User: Here are a target, an isochorismatase-like domain-containing protein from unclassified Planctomycetota, and a starting minibinder.

Target: MVDMQNDFAHDEGIFVKKWGKTNRWLKSIIPQCRSLLAAAREAEVATIHLRVINDVLRNPVSWHNFWGPPSCVVDGTWGAEFVDDLKPSEDEVVITKYTYDGFVDTQLDSVLKKVGIKTLVFAGADSDVCVRDTAAHGFALGYTPVFAGDALAADNEVAHTGVLQSFGEHYGKVVSTEEIVAVWRG

Binder: MTEREKRIEALVEEFFERNPDITDETFFQAVDDFFEIYEAILEDEDEEEISNEEALLALKLLTKRHKRR

Folding the sequences together gives this model.
């Protein structure tokens, strides 16, 4: 589950309230993400939650140069927290990242290796940014990505459609949430 | 639950009792330390290596115990 945080997806988050962006696309995938989480928990499938944090001491120089001072998903704020519908269970790992790529300077690879994971099912946002960078890195490390196409979103519909096509052509299967849930339920 | 799974539960509880100072910043190092300890115990007792299911259980228990502190 990638970056389903209040500042990106919630009606009261900074995307809507301060940046004048729409959360329509990210909000629209919450039902599908909820279905994936419920099915994964029922089937004892390992569930890992990624979050991005703005922290002036931890984000790379390129991030500071592009984004400027932290104003979104700032450490310790409600905006940095997961949306209520998609909160991690107490026994589910949370990986905090300070850039788009969920593998860069995190314990994600180490955790996946410890539990013998070979296949990564991706859901969340942004499909053309954080999901794209994490999936490409995971592929290069030898993981097999699978993309829940209707549980992925971006705030740019054209970029989203293009990246899903790229995923299917170069990295792994793009399938529906319903198809994945059916596999986990047996 | 298997005997090995019950043992993992007990070892996780003992691990947190012996390491009360685990923080969010040190948690993943603590996970590495736990797995190293448990794998060494299995090797010393000439037991089978940890299974993926047992590793996931250990990770879940470590995560849950840490969050409840």
């Amino acid at each position: 589950m990638v970056d389903m945080q209040n500042d990106f997806a919630h009606d009261e988050g900074i995307f809507v309230k301060k940046w004048g962006k729409t959360n329509r696309w990210l909000k629209s995938i919450i039902p599908q993400c909820r279905s994936l989480l419920a099915a994964a928990r029922e089937a004892e499938v390992a569930t890992i939650h990624l979050r991005v944090i703005n922290d002036v001491l931890r984000n790379p120089v390129s991030w500071h140069n592009f984004w400027g001072p932290p104003s979104c998903v700032v450490d310790g704020t409600w905006g940095a927290e997961f949306v209520d519908d998609l909160k991690p269970s107490e026994d589910e790992v949370v990986i905090t990242k300070y850039t788009y790529d969920g593998f860069v300077d995190t314990q994600l690879d180490s955790v996946l290796k410890k539990v013998g994971i070979k296949t990564l099912v991706f859901a969340g946002a942004d499909s053309d940014v954080c999901v794209r960078d994490t999936a490409a890195h995971g592929f290069a490390l030898g993981y097999t990505p699978v993309f829940a196409g209707d549980a992925l979103a971006a705030d740019n519909e054209v970029a989203h459609t293009g990246v899903l096509q790229s995923f299917g052509e170069h990295y792994g299967k793009v399938v529906s949430t319903e198809e994945i849930v059916a596999v986990w339920r047996g | 639950m298997t005997e090995r799974e019950k043992r993992i539960e007990a070892l996780v509880e003992e691990f947190f009792e012996r390491n009360p100072d685990i923080t969010d910043e040190t948690f993943f190092q603590a996970v590495d330390d736990f797995f190293e300890i448990y794998e060494a115990i299995l090797e010393d007792e000439d037991e089978e290596e940890i299974s993926n299911e047992e590793a996931l259980l250990a990770l879940k228990l470590l995560t849950k115990r840490h969050k409840r502190r």

How does the binder sit?

Advisor: Its second and third helices form the interface. Binder F28 rests against target V93, I95, Q107 and V111, while N52, A55, L56 and L59 gather around target V115. Binder K60, T63, K64, K67 and R68 line the target's acidic S89–E92 loop. Binder E25 and D32 form salt bridges with target R58 and K114, respectively. All structures and binding effects here are computed; nothing has been made or measured.

User: What does N52Y+K60H+T63R+K64W do?

Advisor: Predicted affinity is far lower, with no reliable pose. Both lysines beside the target's acidic loop are replaced, including K60, which paired with target E44. Lost charge and added bulk are plausible causes.

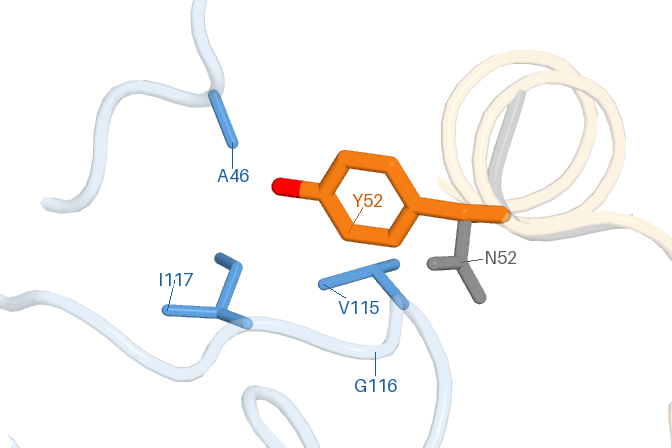
N52Y overlaid on the earlier pose near target V115 and G116, with the old side chain gray, the new one orange and target residues blue. Only one of the repeated predictions is pictured each time, with dashes for its possible hydrogen bonds; the discussion ignores those that don't recur across predictions.

User: And F28K+L56I+L59F+K60M?

Advisor: This is a much poorer predicted binder, without a dependable placement. F28K puts a charge where a ring met mostly nonpolar target residues, probably at a cost, though four simultaneous substitutions prevent assigning blame.

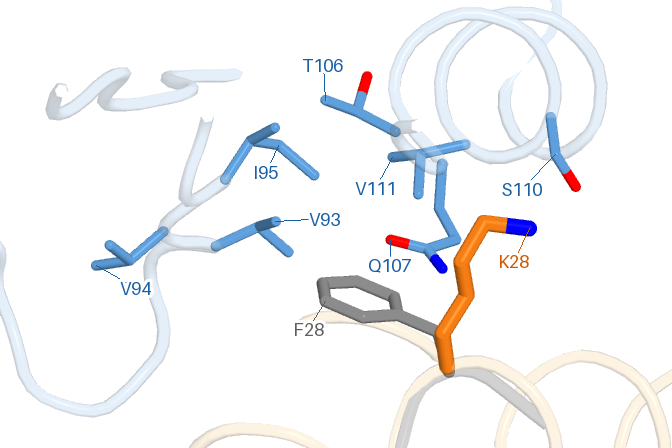
F28K overlaid near target V93, I95 and V111.

User: What about A55S+L59A+K60Q+K64P?

Advisor: The modelled interaction gets much weaker, and the pose is uncertain. Alanine offers less than L59 did to target V93 and V115, and proline may distort the third helix.

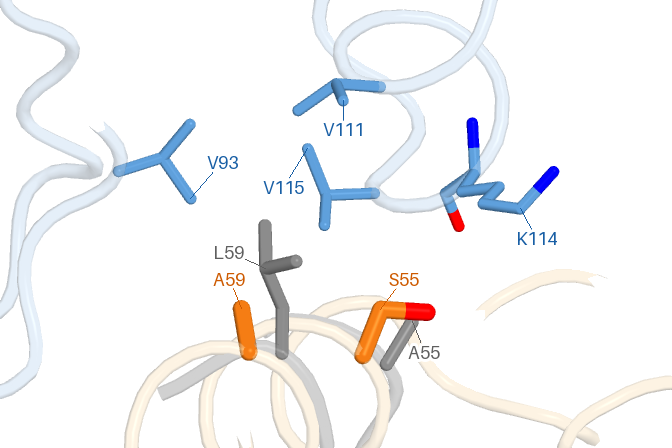
L59A and A55S overlaid near target V93 and V115.

User: How does F28I+N52L+K60Y+T63N fare?

Advisor: It comes out far behind in the prediction, with no trustworthy pose. Isoleucine is hydrophobic but may not cover the target patch as F28 does; K60's charge also disappears.

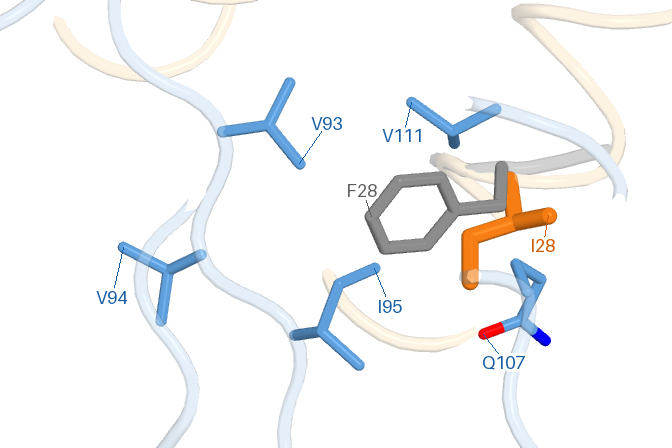
F28I overlaid near target V93, I95 and V111.

User: And E25D+I50M+E53R+K67R?

Advisor: Predicted affinity is higher, so this becomes the working design. Binder R67 keeps the hydrogen bonds to the target backbone at S89 and E92 and adds one at E90, plausibly because arginine offers more donors. D25 still pairs with target R58, while M50 and R53 make no lasting contact. No substitution's share is isolated.

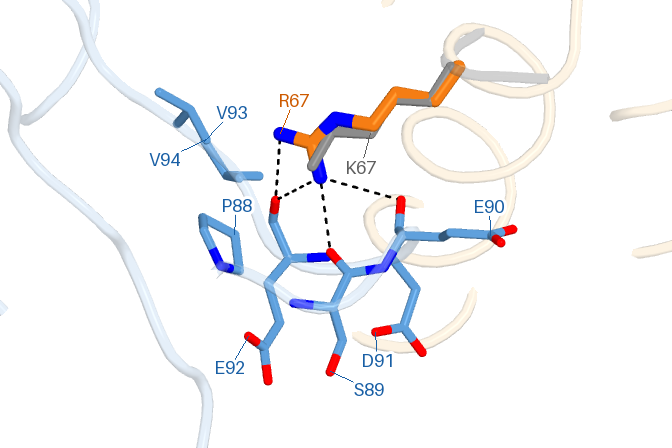
K67R beside target S89, E90 and E92.

User: What follows from N52D+L57F+L61A+R69Q?

Advisor: The set is predicted to weaken binding. Binder D52 still touches target V115, and the other three positions have no stable target contact. Yet R67 and R68 lose their hydrogen bond and salt bridge to target E90, suggesting an indirect effect on the helix end.

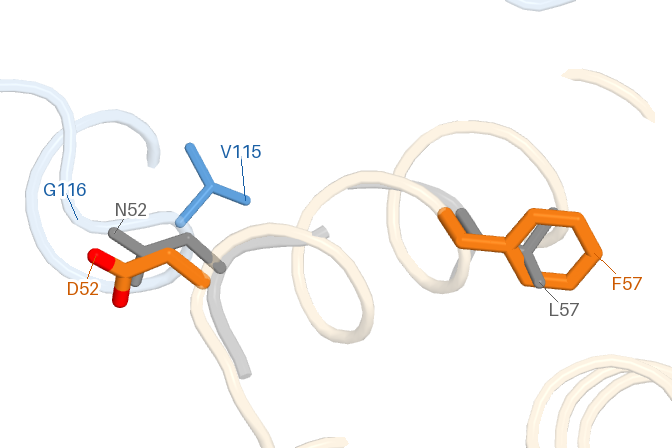
N52D and L57F, with target V115 and G116.

User: And F28P+R53L+T63V+K64N?

Advisor: Predicted affinity falls sharply, and no convincing pose emerges. Proline removes F28's ring and may disturb the second helix, while K64N takes a positive charge away from target E90 and D91.

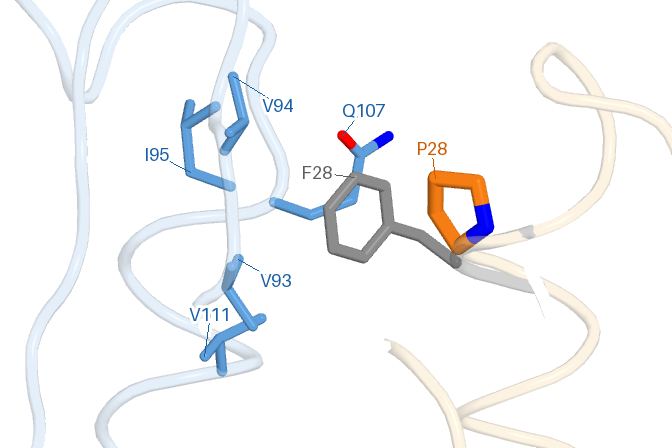
F28P overlaid near target V93, I95 and V111.

User: What about D25E+F28L+K60L+R67I?

Advisor: It falls far behind in the prediction, with its placement unresolved. D25E merely restores the starting residue, so the others are likelier causes. Isoleucine, for instance, cannot supply R67's side-chain hydrogen bonds.

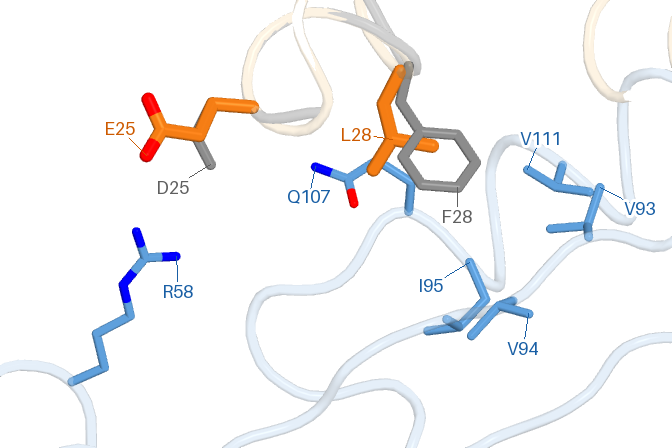
F28L and D25E overlaid near target R58, V93 and I95.

User: How about D25W+R53N+K60N+R67Q?

Advisor: This makes a far poorer predicted binder, lacking a reliable pose. Tryptophan cannot form D25's salt bridge with target R58, and three positive charges leave the helix that faces the acidic loop.

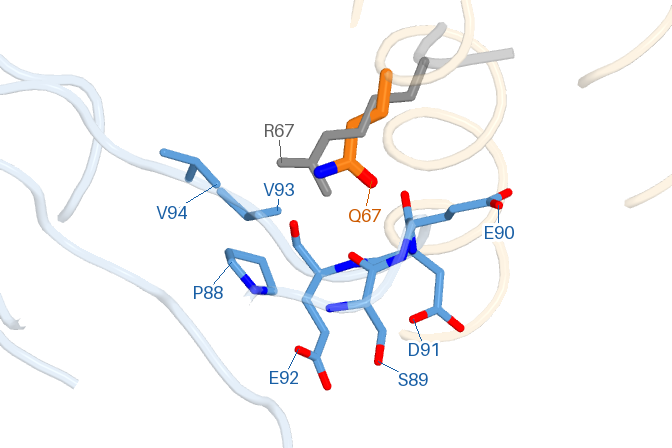
R67Q overlaid near target S89, E90 and E92.

User: And V31I+F35Y+L56I+K64L?

Advisor: The modelled interaction gets weaker. Binder Y35, I56 and L64 keep their predecessors' partners, but I31 loses target K114 and N52 loses target V115. New contacts, from binder D32 to target S110 and binder L59 to target V111, apparently do not compensate.

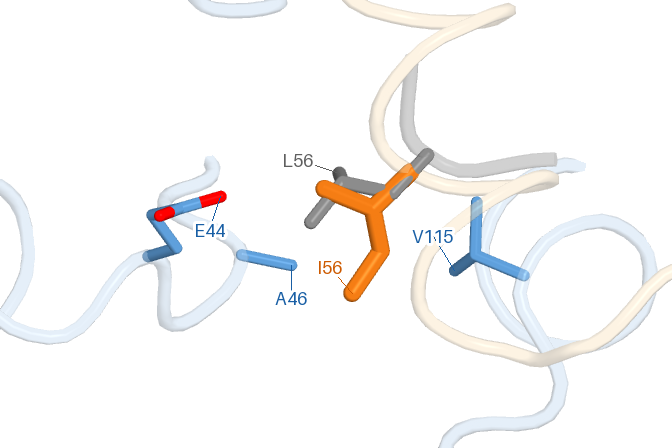
L56I with target E44, A46 and V115.

User: What does N52H+L56E+K60N+K64N give?

Advisor: Much lower predicted affinity, and no settled pose. L56E places an acid against nonpolar target A46 and V115, near target E44, and two lysines vanish. Either change could hurt.

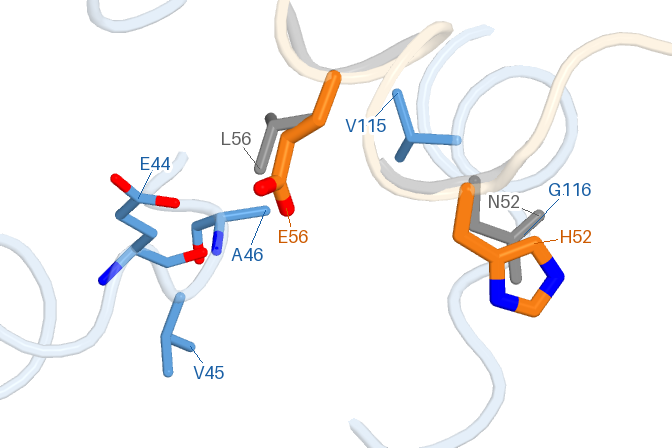
L56E and N52H overlaid near target E44, A46 and V115.

User: And D32E+K64R+R67G+R68Q?

Advisor: These are predicted to weaken binding greatly. Binder G67 no longer holds the target loop, and Q68 only grazes target E90, where R68 made a salt bridge. Those losses seem to outweigh R64's new salt bridge with target D91 and E32's hydrogen bond to target S110.

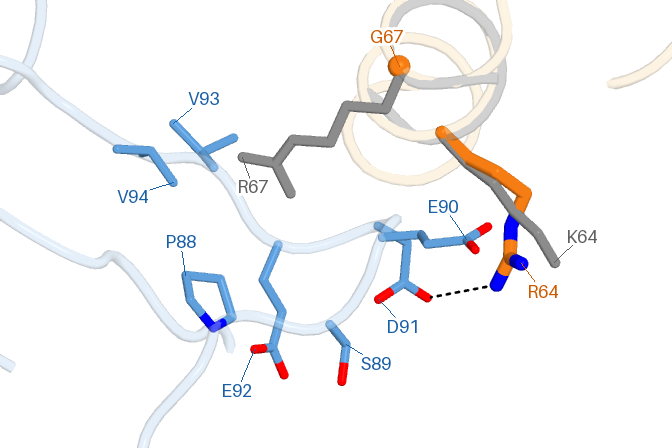
K64R and R67G beside target S89, E90, D91 and E92.

User: What about F28Y+L56F+K64Y+R67Q?

Advisor: It ends up well behind in the prediction, by a large margin and with a doubtful pose. Tyrosine preserves F28's ring but adds a hydroxyl, L56F adds bulk, and two charges leave the target loop. Their effects cannot be separated.

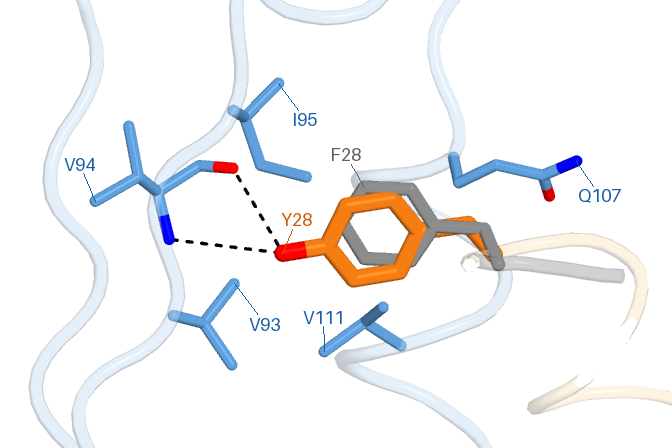
F28Y near target V93, I95 and Q107.

User: And F35I+N52D+K60R+R67V?

Advisor: Predicted affinity drops steeply, with no credible placement. K60R preserves charge, but valine cannot reproduce R67's hydrogen bonds, and F35I removes a ring that lay against target K114.

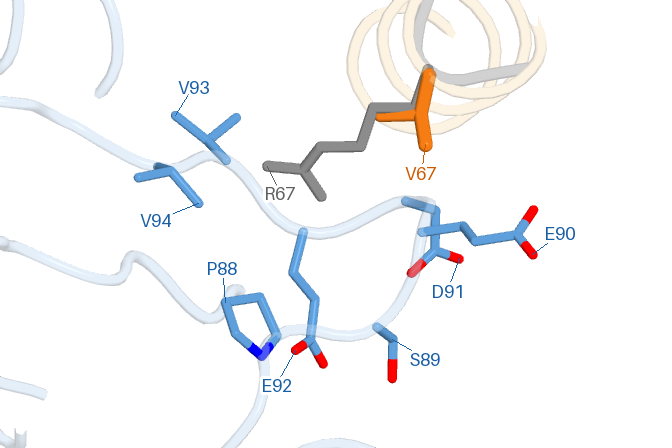
R67V overlaid near target S89, E90 and E92.

User: How does D25E+F28G+F35M+A55V do?

Advisor: The modelled interaction becomes far weaker, and the pose is unreliable. Glycine leaves no side chain for F28's target patch, and valine may crowd target V115 where A55 fitted.

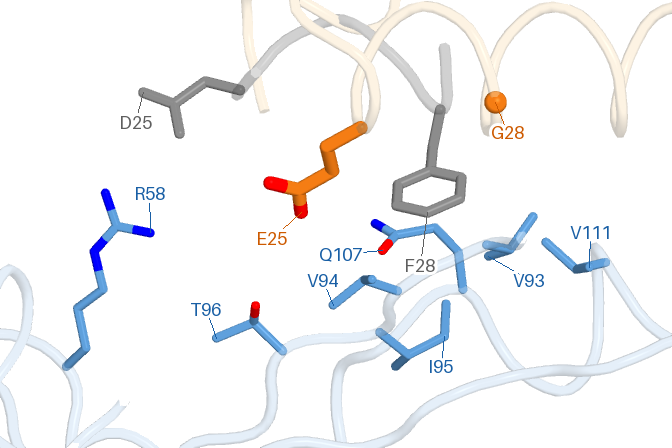
F28G and D25E overlaid near target R58, V93 and I95.

User: And F28D+K60Y+T63K+R67V?

Advisor: It is a much poorer predicted binder, with no clear pose. Aspartate is ill suited to F28's hydrophobic site, and T63K evidently cannot offset the other changes, despite adding charge near target D91.

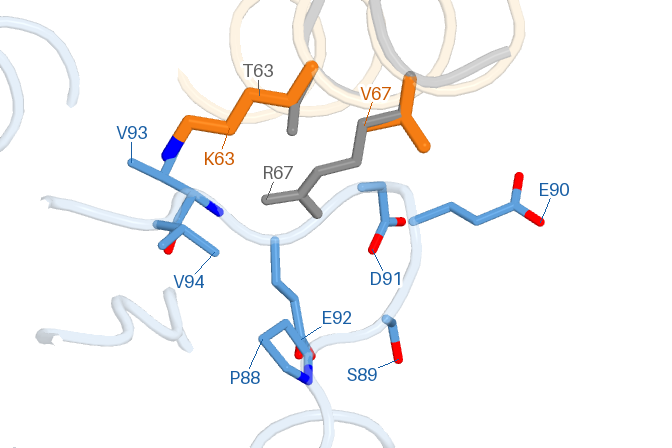
R67V and T63K overlaid near target E90, D91 and E92.

User: What about E5Q+E9L+D46G+R53E?

Advisor: Predicted affinity is about the same, and the working design stays. None of these binder positions steadily touches the target before or after. Tolerating the return to E53 suggests R53 contributes little here.

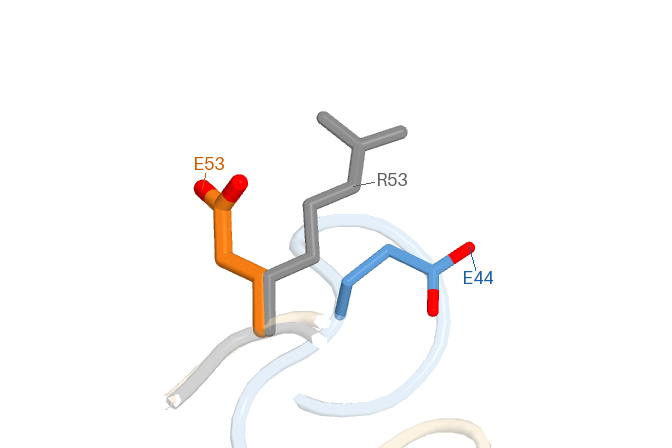
R53E with target E44.

User: And D32W+N52D+K64R+H66F?

Advisor: This comes out ahead in the prediction and becomes the working design. Binder W32 gives up the salt bridge with target K114 but lies across target S110, V111 and K114 and hydrogen-bonds to Q107. Binder E39 now pairs with K114 instead. D52 adds contact with target G116, R64 makes a backbone hydrogen bond with target E90, and F66 stays clear of the target. A few contacts disappear, including binder L59's with target V115. Tryptophan's broad surface plausibly helps, especially as N52D and K64R also appear in losing sets, but it is never tried alone.

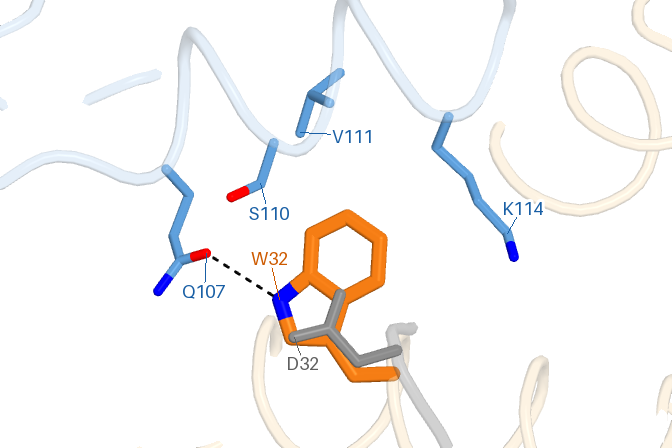
D32W against target Q107, S110, V111 and K114.

User: Which design is best overall?

Advisor: That one, a far better predicted binder than the start, with a confidently modelled interface. It carries E25D+D32W+I50M+N52D+E53R+K64R+H66F+K67R from the fifth and eighteenth rounds.

Final binder: MTEREKRIEALVEEFFERNPDITDDTFFQAVWDFFEIYEAILEDEDEEEMSDREALLALKLLTRRFRRR

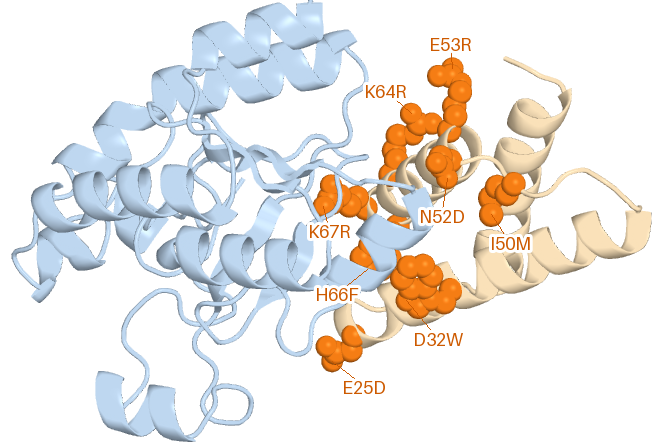
The final complex, with the target pale blue, the binder pale orange and side chains that differ from the start as orange spheres.

User: What does this target want from a binder?

Advisor: The predictions favor a hydrophobic center flanked by complementary charges. Binder F28 covers target V93, I95 and V111, with W32 and F35 along the neighboring target helix. Small A55 and aliphatic L56 meet target V115, and L59 meets target V93.

Along the target's acidic loop, they favor basic side chains at binder 60, 64, 67 and 68 around a compact T63, with R67 hydrogen-bonding to the target backbone. Acidic binder D25 and E39 suit target R58 and K114, and in the final model binder R53 reaches target E44.

They disfavor replacing F28, K60, T63 or R67, putting charges into the hydrophobic center, and placing proline or glycine in the contact helices. Every round doing so fares far worse, but each changes several residues, so these warnings rest on patterns rather than isolated effects.